The target, capsule biosynthesis protein CapG from Bifidobacterium: MGKVTRFLKKALGLLEQQTNPIRYARKIGVRIGDGCRISGRTNWGSEPWLITIGNHTALSFDCAFITHDGATWSFRGKPGYENIVKFGRIFVGDDCFIGARATILPGVHIGADSIIAAGAVVAASVPSGEVWGGCPPSD

The starting antibody Fv: VH: QVQLQESGAGLVKPSETLSLTCGVAGGSVSGYYSSWIRQPPGKGLEWIGEIFFSDNTLYNPSLKSRVTISVDTSKSQFSLKLSSVTAADTAVYYCARGGDDIGLPLLFAYWGQGTLVTVSS VL: DIQMTQSPSILSASVGDRVTITCRASQSDNLLVAWYQQKPGKAPTLVIYDSDELLSGVPSRFSGTESGTEFTLTISSLQPDDFATYYCQQNSLNSVTFGQGTKLEIK

Co-folded model of the target and the binder:
């Protein structure tokens, strides 16, 4: 009984994500400001309540938000590392554009008025007013 | 099972800082949104703000310049400071937390009993 | 910010009546609404979340609906224990707005 109910809720959620992506995101715990636009499906990850999207920000299709670091998987088989999971909040500022298929990693803050290029992997925080074009740069 | 309890001074002088603490028993503050809401006597509810982890805060714009919310996970507590108070800040102050099954922001599943804070000289 | 306007301010009804309380948002932005019940001298309690989801333990005579910018709380057969003030709340944005409240009085 409970497994069938959970399956039906997941199926209804997937339909809502396609028809009303902002409403869906808010239902699963993403904080989204006024006047946002989501153009297609977004992968909100396993901890959507760690993600904040500012006002008037647009997400193109197939963006992904990763709120925990899977790299600890390789350590969890070792003694003393069984329960290590790294979480990171993600903040996207006001008036941003997140390009199609961009991936935002844990702990990233994207400053207001920024543009993230399609396909970018954002592993470091982005200052306000930036155009971010690719993989993480060396500092 | 989760119980919230407000504590702090019930009388605050004008221009001073109102300071309250919420203790969380039977549950945790870690991984949940922790909120403050107030209600002036005979009036409706007004959201003050909330905090998630020690640095993810969101404040009511009308109060933002005067409000600080903080959390102490080791004591299972969170706090409110409201500076430069006036008689208009007299209210019952509630702390609130999100639900166990639904860790959603801005949804108040558990409430404290409330504590009246009077701003008077 | 979004304004949430409740109506009526005061509602008088008899036990067994079907009552509806309305909350209207000043603009539509895919909002989700919560409903709270507050009895005199007590903290509010959550009744409905996500506009139409009943909190576990709340009687099934309570229901919520939405249509455009209008959100409703309905009690299908009013009971004496339902005397209270009811507040709607939007929780969909980076802020919270409560309605002004509706006092439900039993005739």
């Amino acid at each position: 009984m409970g497994k069938v109910t959970r399956f039906l809720k997941k199926a209804l959620g997937l339909l809502e994500q396609q028809t009303n992506p902002i409403r869906y995101a808010r239902k699963i715990g993403v904080r989204i400001g006024d006047g946002c636009r989501i153009s297609g499906r977004t992968n909100w990850g396993s901890e959507p309540w760690l993600i904040t999207i500012g006002n008037h920000t647009a997400l193109s299709f197939d963006c992904a938000f990763i709120t925990h670091d899977g790299a600890t998987w390789s350590f969890r088989g070792k003694p003393g590392y069984e329960n290590i999971v790294k979480f990171g909040r993600i903040f996207v500022g006001d008036d941003c554009f997140i390009g199609a298929r961009a991936t935002i990693l844990p702990g990233v803050h994207i400053g207001a008025d920024s543009i993230i290029a399609a396909g970018a992997v954002v592993a470091a925080s982005v200052p306000s007013g930036e155009v971010w074009g690719g993989c993480p740069p060396s500092d | 099972q989760v119980q919230l309890q407000e504590s702090g001074a019930g009388l605050v002088k004008p221009s001073e800082t109102l300071s309250l603490t919420c203790g969380v028993a039977g549950g945790s503050v870690s991984g949940y949104y922790s909120s403050w809401i107030r209600q002036p006597p005979g009036k409706g509810l007004e959201w003050i703000g909330e905090i998630f982890f020690s640095d993810n805060t969101l404040y009511n714009p009308s109060l933002k310049s005067r409000v600080t919310i903080s959390v102490d996970t080791s004591k299972s507590q969170f706090s409110l400071k409201l500076s430069s108070v006036t008689a208009a800040d007299t209210a019952v102050y509630y702390c609130a937390r999100g639900g166990d099954d639904i860790g959603l922001p801005l949804l108040f599943a558990y409430w404290g009993q409330g504590t009246l804070v009077t701003v008077s000289s | 910010d979004i304004q949430m306007t409740q109506s009526p301010s005061i509602l008088s009804a008899s036990v067994g009546d079907r009552v509806t309380i309305t909350c209207r948002a000043s603009q539509s932005d895919n909002l989700l609404v919560a409903w709270y019940q507050q009895k005199p001298g007590k903290a509010p309690t959550l009744v409905i979340y996500d506009s139409d989801e009943l909190l576990s333990g709340v009687p099934s005579r309570f229901s919520g609906t939405e249509s455009g910018t209008e959100f409703t709380l309905t009690i299908s057969s009013l009971q004496p224990d339902d005397f209270a003030t009811y507040y709607c709340q939007q929780n969909s944005l980076n802020s919270v707005t409560f309605g002004q409240g509706t006092k439900l009085e039993i005739k």

The site on CapG includes helical residues (Arg23, Arg26, Lys27, Trp49, Leu50), a loop from Gly29 to Asp34, and further loop residues such as Phe87 and Arg89. Numbering runs sequentially along each chain rather than following an antibody scheme. Antibody residues are marked VH or VL, and the rest belong to the target.

Every structure and effect on binding here is a computed guess, presumably reasonable but never measured. Each mutant is compared with the parent, meaning the best design so far.

VH Glu50, in CDR-H2, forms a salt bridge with target Arg31. Would VH p.Glu50Leu tighten or loosen the grip on the target?

Loosen it greatly, the prediction says. The mutant cannot be placed on CapG with confidence, so its contacts are unknown. Leucine has no charge to offer the arginine, which probably explains the loss.

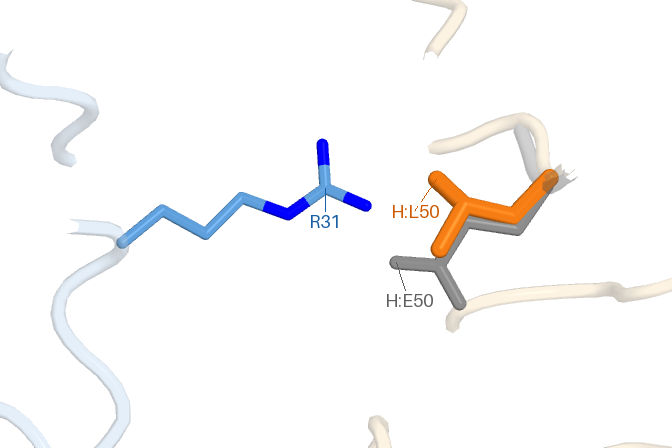
VH p.Glu50Leu laid onto the parent's pose near Arg31, with the old side chain gray, the new one orange and the target blue. Only one of the repeated predictions is pictured each time, with dashes for its possible hydrogen bonds; the text follows the consensus of the predictions, so the two can differ.

VL Asn30, in CDR-L1, hydrogen-bonds to Asn20, rests against Arg23 and bonds through its backbone to Arg26. What happens to binding with VL p.Asn30His?

Predicted binding decreases. No reliable pose emerges, but a bulkier ring may fit poorly where the small amide makes its hydrogen bond.

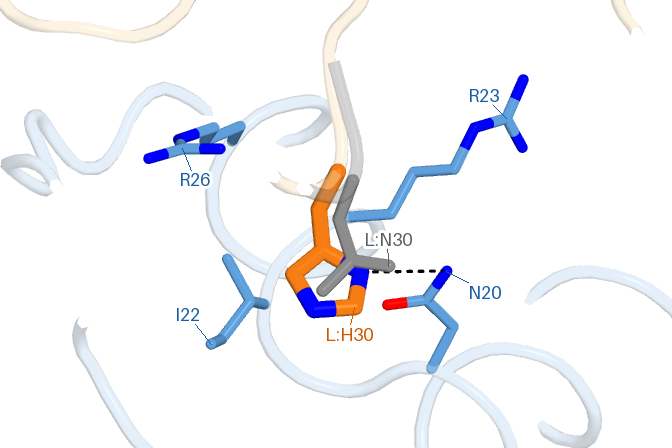
VL p.Asn30His with target Asn20, Ile22, Arg23 and Arg26.

VH Leu106, in CDR-H3, only grazes Arg31. Assuming VH p.Leu106Ser were built, would it beat the parent?

Most likely, yes: it is predicted to bind better and becomes the parent. Serine hydrogen-bonds to Arg31, and the backbone of VH Thr57 gains a bond to Arg89. A small hydroxyl seems a better neighbor for arginine's charged tip than a hydrocarbon branch.

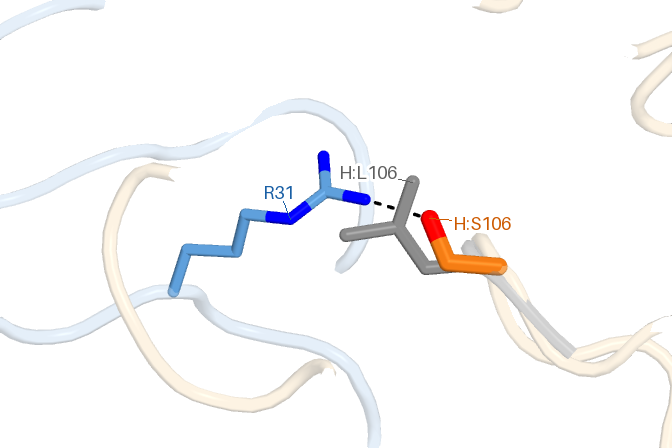
VH p.Leu106Ser with target Arg31.

VL Ser92, in CDR-L3, shares a backbone-to-backbone hydrogen bond with target Ile32. Would VL p.Ser92Arg tighten or loosen the grip?

Loosen it, as modelled. Arginine keeps that bond, lies against Arg26 and bonds to its backbone, while VH Leu104 loses contact with target Ile28. Extra bulk and positive charge beside a basic helix may cost more than the new contacts return.

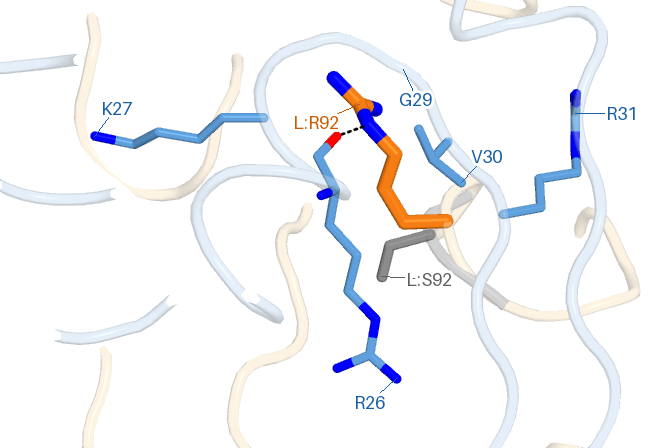
VL p.Ser92Arg with target Arg26, Lys27, Gly29, Val30 and Arg31.

VH Phe52, in CDR-H2, nestles against Trp49, Leu50 and Phe87. If VH p.Phe52Tyr is introduced, what happens to binding?

It is expected to stay put, so the parent keeps phenylalanine. Tyrosine still touches Trp49 and Leu50 and adds a hydrogen bond to Trp49, but no longer meets Phe87. The gain and loss plausibly cancel.

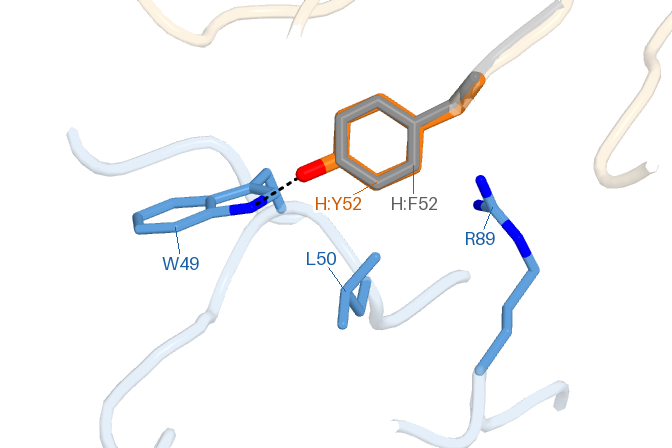
VH p.Phe52Tyr with target Trp49, Leu50 and Arg89.

VL Gln27, in CDR-L1, lies against Asp34. Would a mutant carrying VL p.Gln27Tyr outdo the parent?

Most likely, yes: computed binding improves, and the change is carried forward. Tyrosine keeps the contact and adds a hydrogen bond to Asp34. Elsewhere, VH Asp55 gains a salt bridge to Arg89 and VH Pro105 meets Arg31, although VL Asp29 nears the like-charged Asp34. VH Tyr33 and VH Pro105 stop packing against Trp49, and VH Thr57 loses its bond to Arg89. The new hydrogen bond may help, but the benefit could depend on this wider rearrangement.

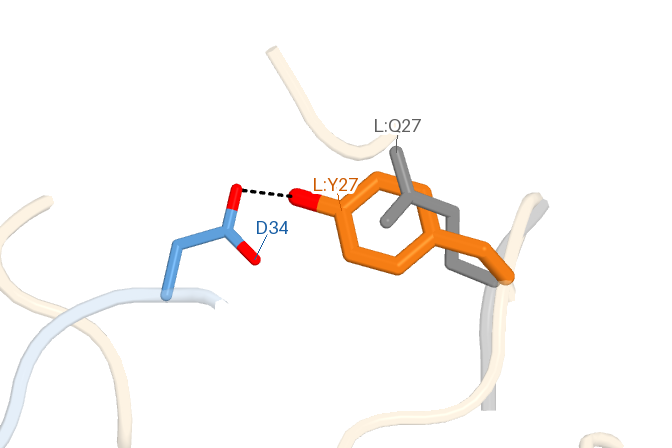
VL p.Gln27Tyr with target Asp34.

VH Pro105, in CDR-H3, now touches Gly29 and Arg31. Would VH p.Pro105Gln strengthen or weaken the hold?

Neither, by the prediction, and proline stays. Glutamine lies against Trp49 instead. VH Tyr33 regains its packing there, and both it and VH Glu50 engage Arg89, which VH Asp55 releases. VH Leu58 and VH Ser106 lose Arg31. This looks like an even exchange of contacts.

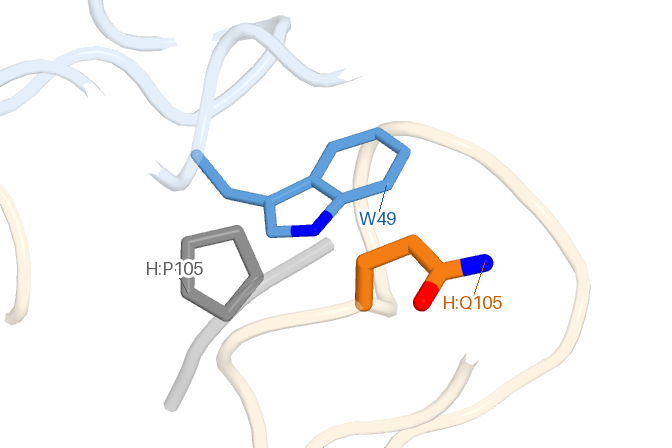
VH p.Pro105Gln with target Trp49.

VL Leu93, in CDR-L3, touches Asp34 and hydrogen-bonds through its backbone to Arg31. What does VL p.Leu93Trp do to binding?

Modelled binding decreases. Tryptophan reaches Gly33, Thr52, Ile53 and Gly54, and the pose shifts. The bond from VL Tyr27 to Asp34 and the salt bridge from VH Asp55 to Arg89 are among the losses. The large ring probably finds room by displacing the antibody.

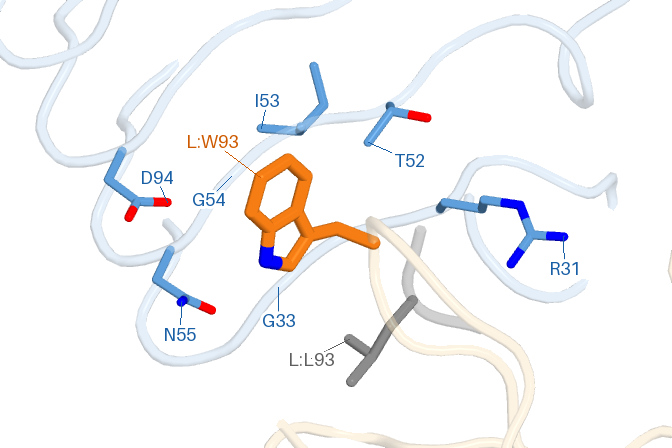
VL p.Leu93Trp with target residues including Arg31, Gly33, Thr52, Ile53 and Gly54.

VL Asn91, in CDR-L3, has no lasting contact with CapG. Assuming VL p.Asn91Gln were built, would it bind better than the parent?

Probably not; it is predicted to fall short. Glutamine makes no consistent contact either. Other positions trade partners, with VH Phe53 gaining Phe87 and VH Asp55 losing Arg89, for example, but the contacts do not clearly explain the result.

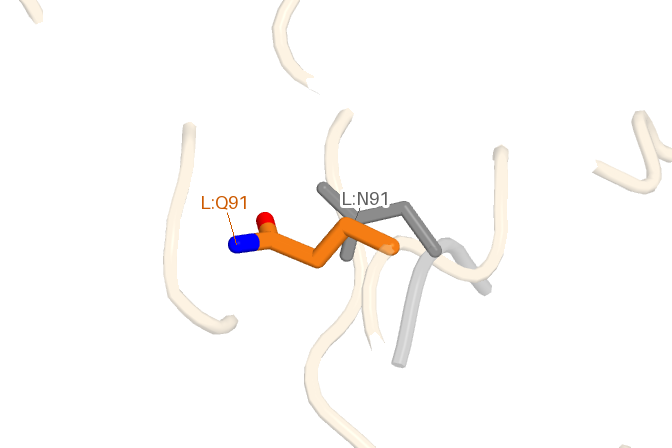
VL p.Asn91Gln, with no target residue near enough to draw.

VL Tyr27 rests on Asp34 and hydrogen-bonds to it. Would VL p.Tyr27Arg tighten or loosen the grip?

Loosen it, according to the computation. Arginine forms a salt bridge with Asp34, but VL Asn94 loses its contact with Gly33 and its bond to the Ile53 backbone. An attractive charge pair apparently cannot make up for what is disturbed around it.

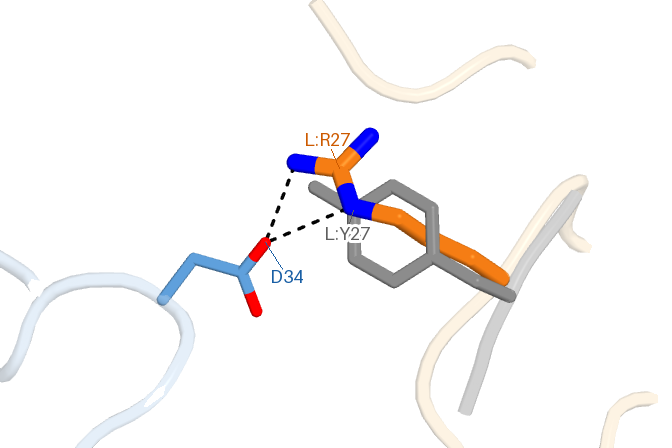
VL p.Tyr27Arg with target Asp34.

VH Glu50 still pairs with Arg31. What happens to binding with VH p.Glu50Gln?

It is predicted to decrease. Glutamine only brushes Arg31, the pose shifts, and VH Pro105 leaves Gly29 and Arg31. Because glutamine is nearly the same size as glutamate but neutral, this result and the leucine mutant together suggest that the negative charge matters.

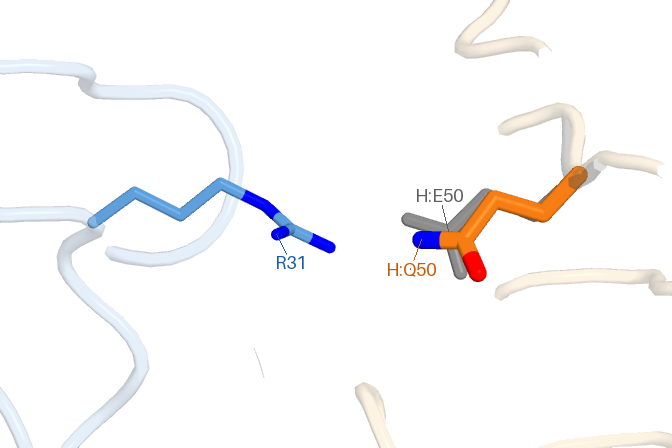
VH p.Glu50Gln with target Arg31.

VL Leu32, in CDR-L1, sits against Arg23, Arg26 and Lys27. If VL p.Leu32Thr were made, would it beat the parent?

Probably not; its computed binding is weaker. Threonine reaches only Lys27, and VH contacts rearrange as well. Arginine and lysine have long hydrocarbon stems, which leucine probably covers better than a shorter, more polar side chain can.

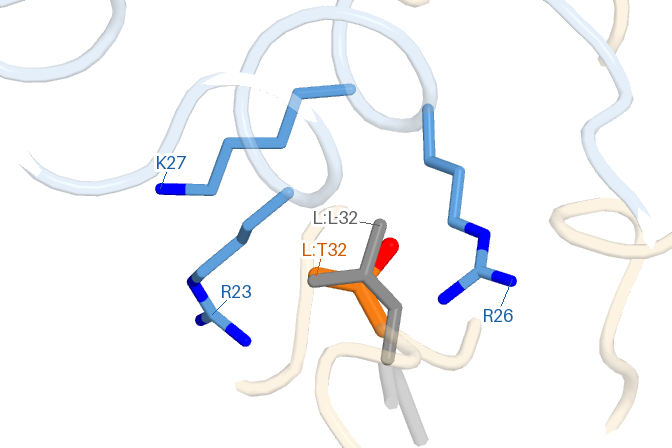
VL p.Leu32Thr with target Arg23, Arg26 and Lys27.

VL Asp50, in CDR-L2, makes only glancing contact with Arg23 and Lys27. Would VL p.Asp50Thr firm up or relax the hold?

Relax it, the prediction suggests. Threonine settles against Lys27, but the VL Leu31 backbone loses its bond to Arg23, VL Tyr27 its bond to Asp34, and VH Asp55 its bridge to Arg89. Aspartate may attract this basic helix even without a close salt bridge.

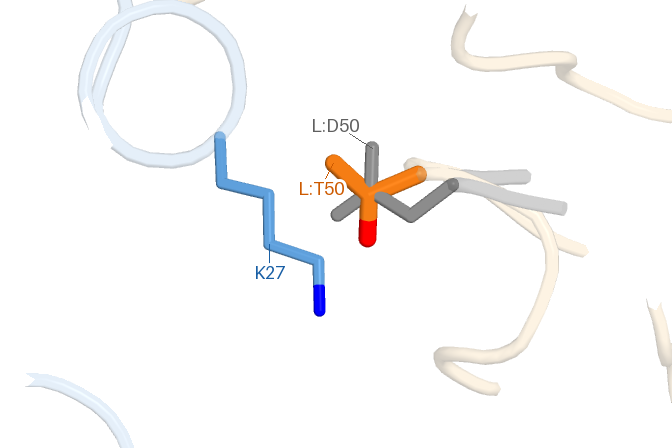
VL p.Asp50Thr with target Lys27.

VL Leu93 still touches Asp34, with its backbone bonded to Arg31. How does binding respond to VL p.Leu93Phe?

Expected binding decreases. Phenylalanine lies on Gly33 in place of those contacts. VH gains some aromatic packing, but VL Asn30 loses Ile22, VL Leu31 loses Arg23 and VH Asp55 loses Arg89. As with tryptophan, an aromatic ring seems too bulky to leave the surrounding interface undisturbed.

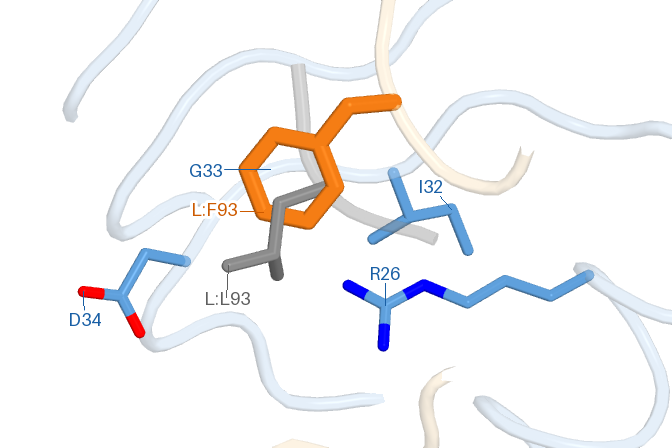
VL p.Leu93Phe with target Arg26, Ile32, Gly33 and Asp34.

VH Tyr33, in CDR-H1, hydrogen-bonds to the backbone of Trp49. Assuming VH p.Tyr33Leu were built, would it surpass the parent?

Most likely, yes: predicted binding improves, and this mutant becomes the parent. Leucine gives up the bond and packs against Trp49. The pose shifts, VH Phe52 adds Glu47 and Phe87, and VH Glu50 replaces VH Asp55 as the salt-bridge partner of Arg89, while VH Pro105 leaves Gly29 and Arg31. The smaller nonpolar side chain may let VH settle more snugly around Trp49.

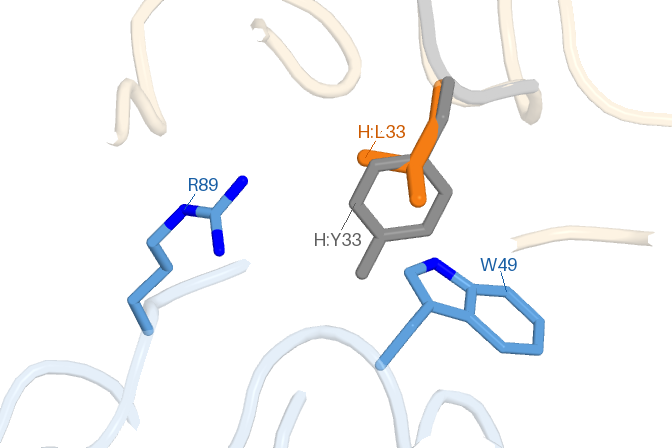
VH p.Tyr33Leu with target Trp49 and Arg89.

In this parent, VH Pro105 rests on Trp49. Would VH p.Pro105Gln tighten or loosen the grip here?

Likely neither; the predictions are about level, and proline stays. Glutamine also rests on Trp49, and VH Ile102 picks up target Pro48. Either residue appears adequate in both settings.

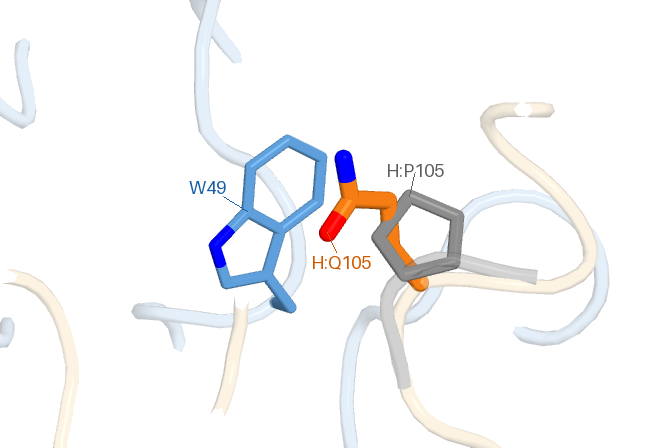
VH p.Pro105Gln beside target Trp49.

VL Tyr27 now lies against Asp34 without a hydrogen bond. What happens to binding with VL p.Tyr27Gln, which restores the starting residue?

Modelled binding stays about the same, and tyrosine is retained. Glutamine scarcely reaches Asp34. VH Asp101 gains a salt bridge to Arg6 and VL Tyr49 a hydrogen bond to Lys9, while VL Ser92 trades Arg26 and Ile32 for Arg31. Tyrosine's earlier advantage may belong to the earlier pose, in which it bonds to Asp34.

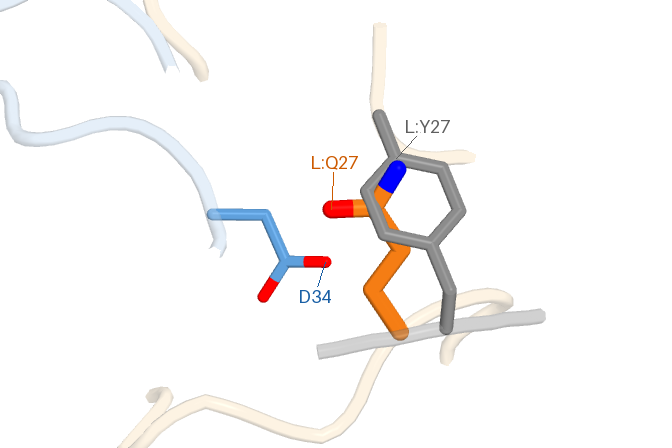
VL p.Tyr27Gln with target Asp34.

The best design overall carries VH p.Tyr33Leu, VH p.Leu106Ser and VL p.Gln27Tyr. It is predicted to bind far better than the start, with moderate confidence in the modelled interface.

Its sequence: VH: QVQLQESGAGLVKPSETLSLTCGVAGGSVSGYLSSWIRQPPGKGLEWIGEIFFSDNTLYNPSLKSRVTISVDTSKSQFSLKLSSVTAADTAVYYCARGGDDIGLPSLFAYWGQGTLVTVSS VL: DIQMTQSPSILSASVGDRVTITCRASYSDNLLVAWYQQKPGKAPTLVIYDSDELLSGVPSRFSGTESGTEFTLTISSLQPDDFATYYCQQNSLNSVTFGQGTKLEIK

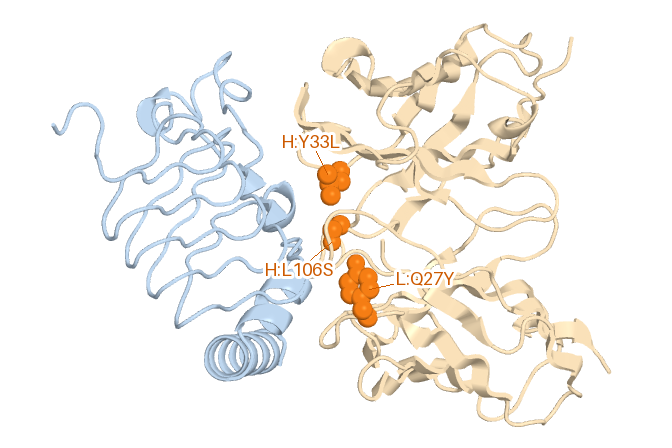
The whole final complex, with CapG pale blue, the antibody pale orange and side chains that differ from the start as orange spheres.

Against CapG, the predictions favor an acid at VH position 50, where glutamate pairs with target Arg31 and Arg89. Around target Trp49, Leu50 and Phe87, they favor nonpolar packing, with leucine at VH 33 and either phenylalanine or tyrosine at VH 52. Proline and glutamine serve about equally at VH 105. Along the target's basic helix, they favor leucine at VL 32 to cover the side-chain stems, a compact asparagine at VL 30 and aspartate at VL 50. The framework residue VL Glu66 also pairs with Arg23, though no mutant tests it.

Serine at VH 106 and tyrosine at VL 27 each improve predicted binding when introduced, but neither keeps its hydrogen bond in the final pose, where glutamine does about as well at VL 27.

The predictions argue against neutralizing VH Glu50 or VL Asp50, placing arginine at VL 27 or VL 92, putting an aromatic ring at VL 93, shrinking VL Leu32, or enlarging VL Asn30 or VL Asn91. A new local contact often comes with losses elsewhere, so they favor side chains that suit the fit of both chains together.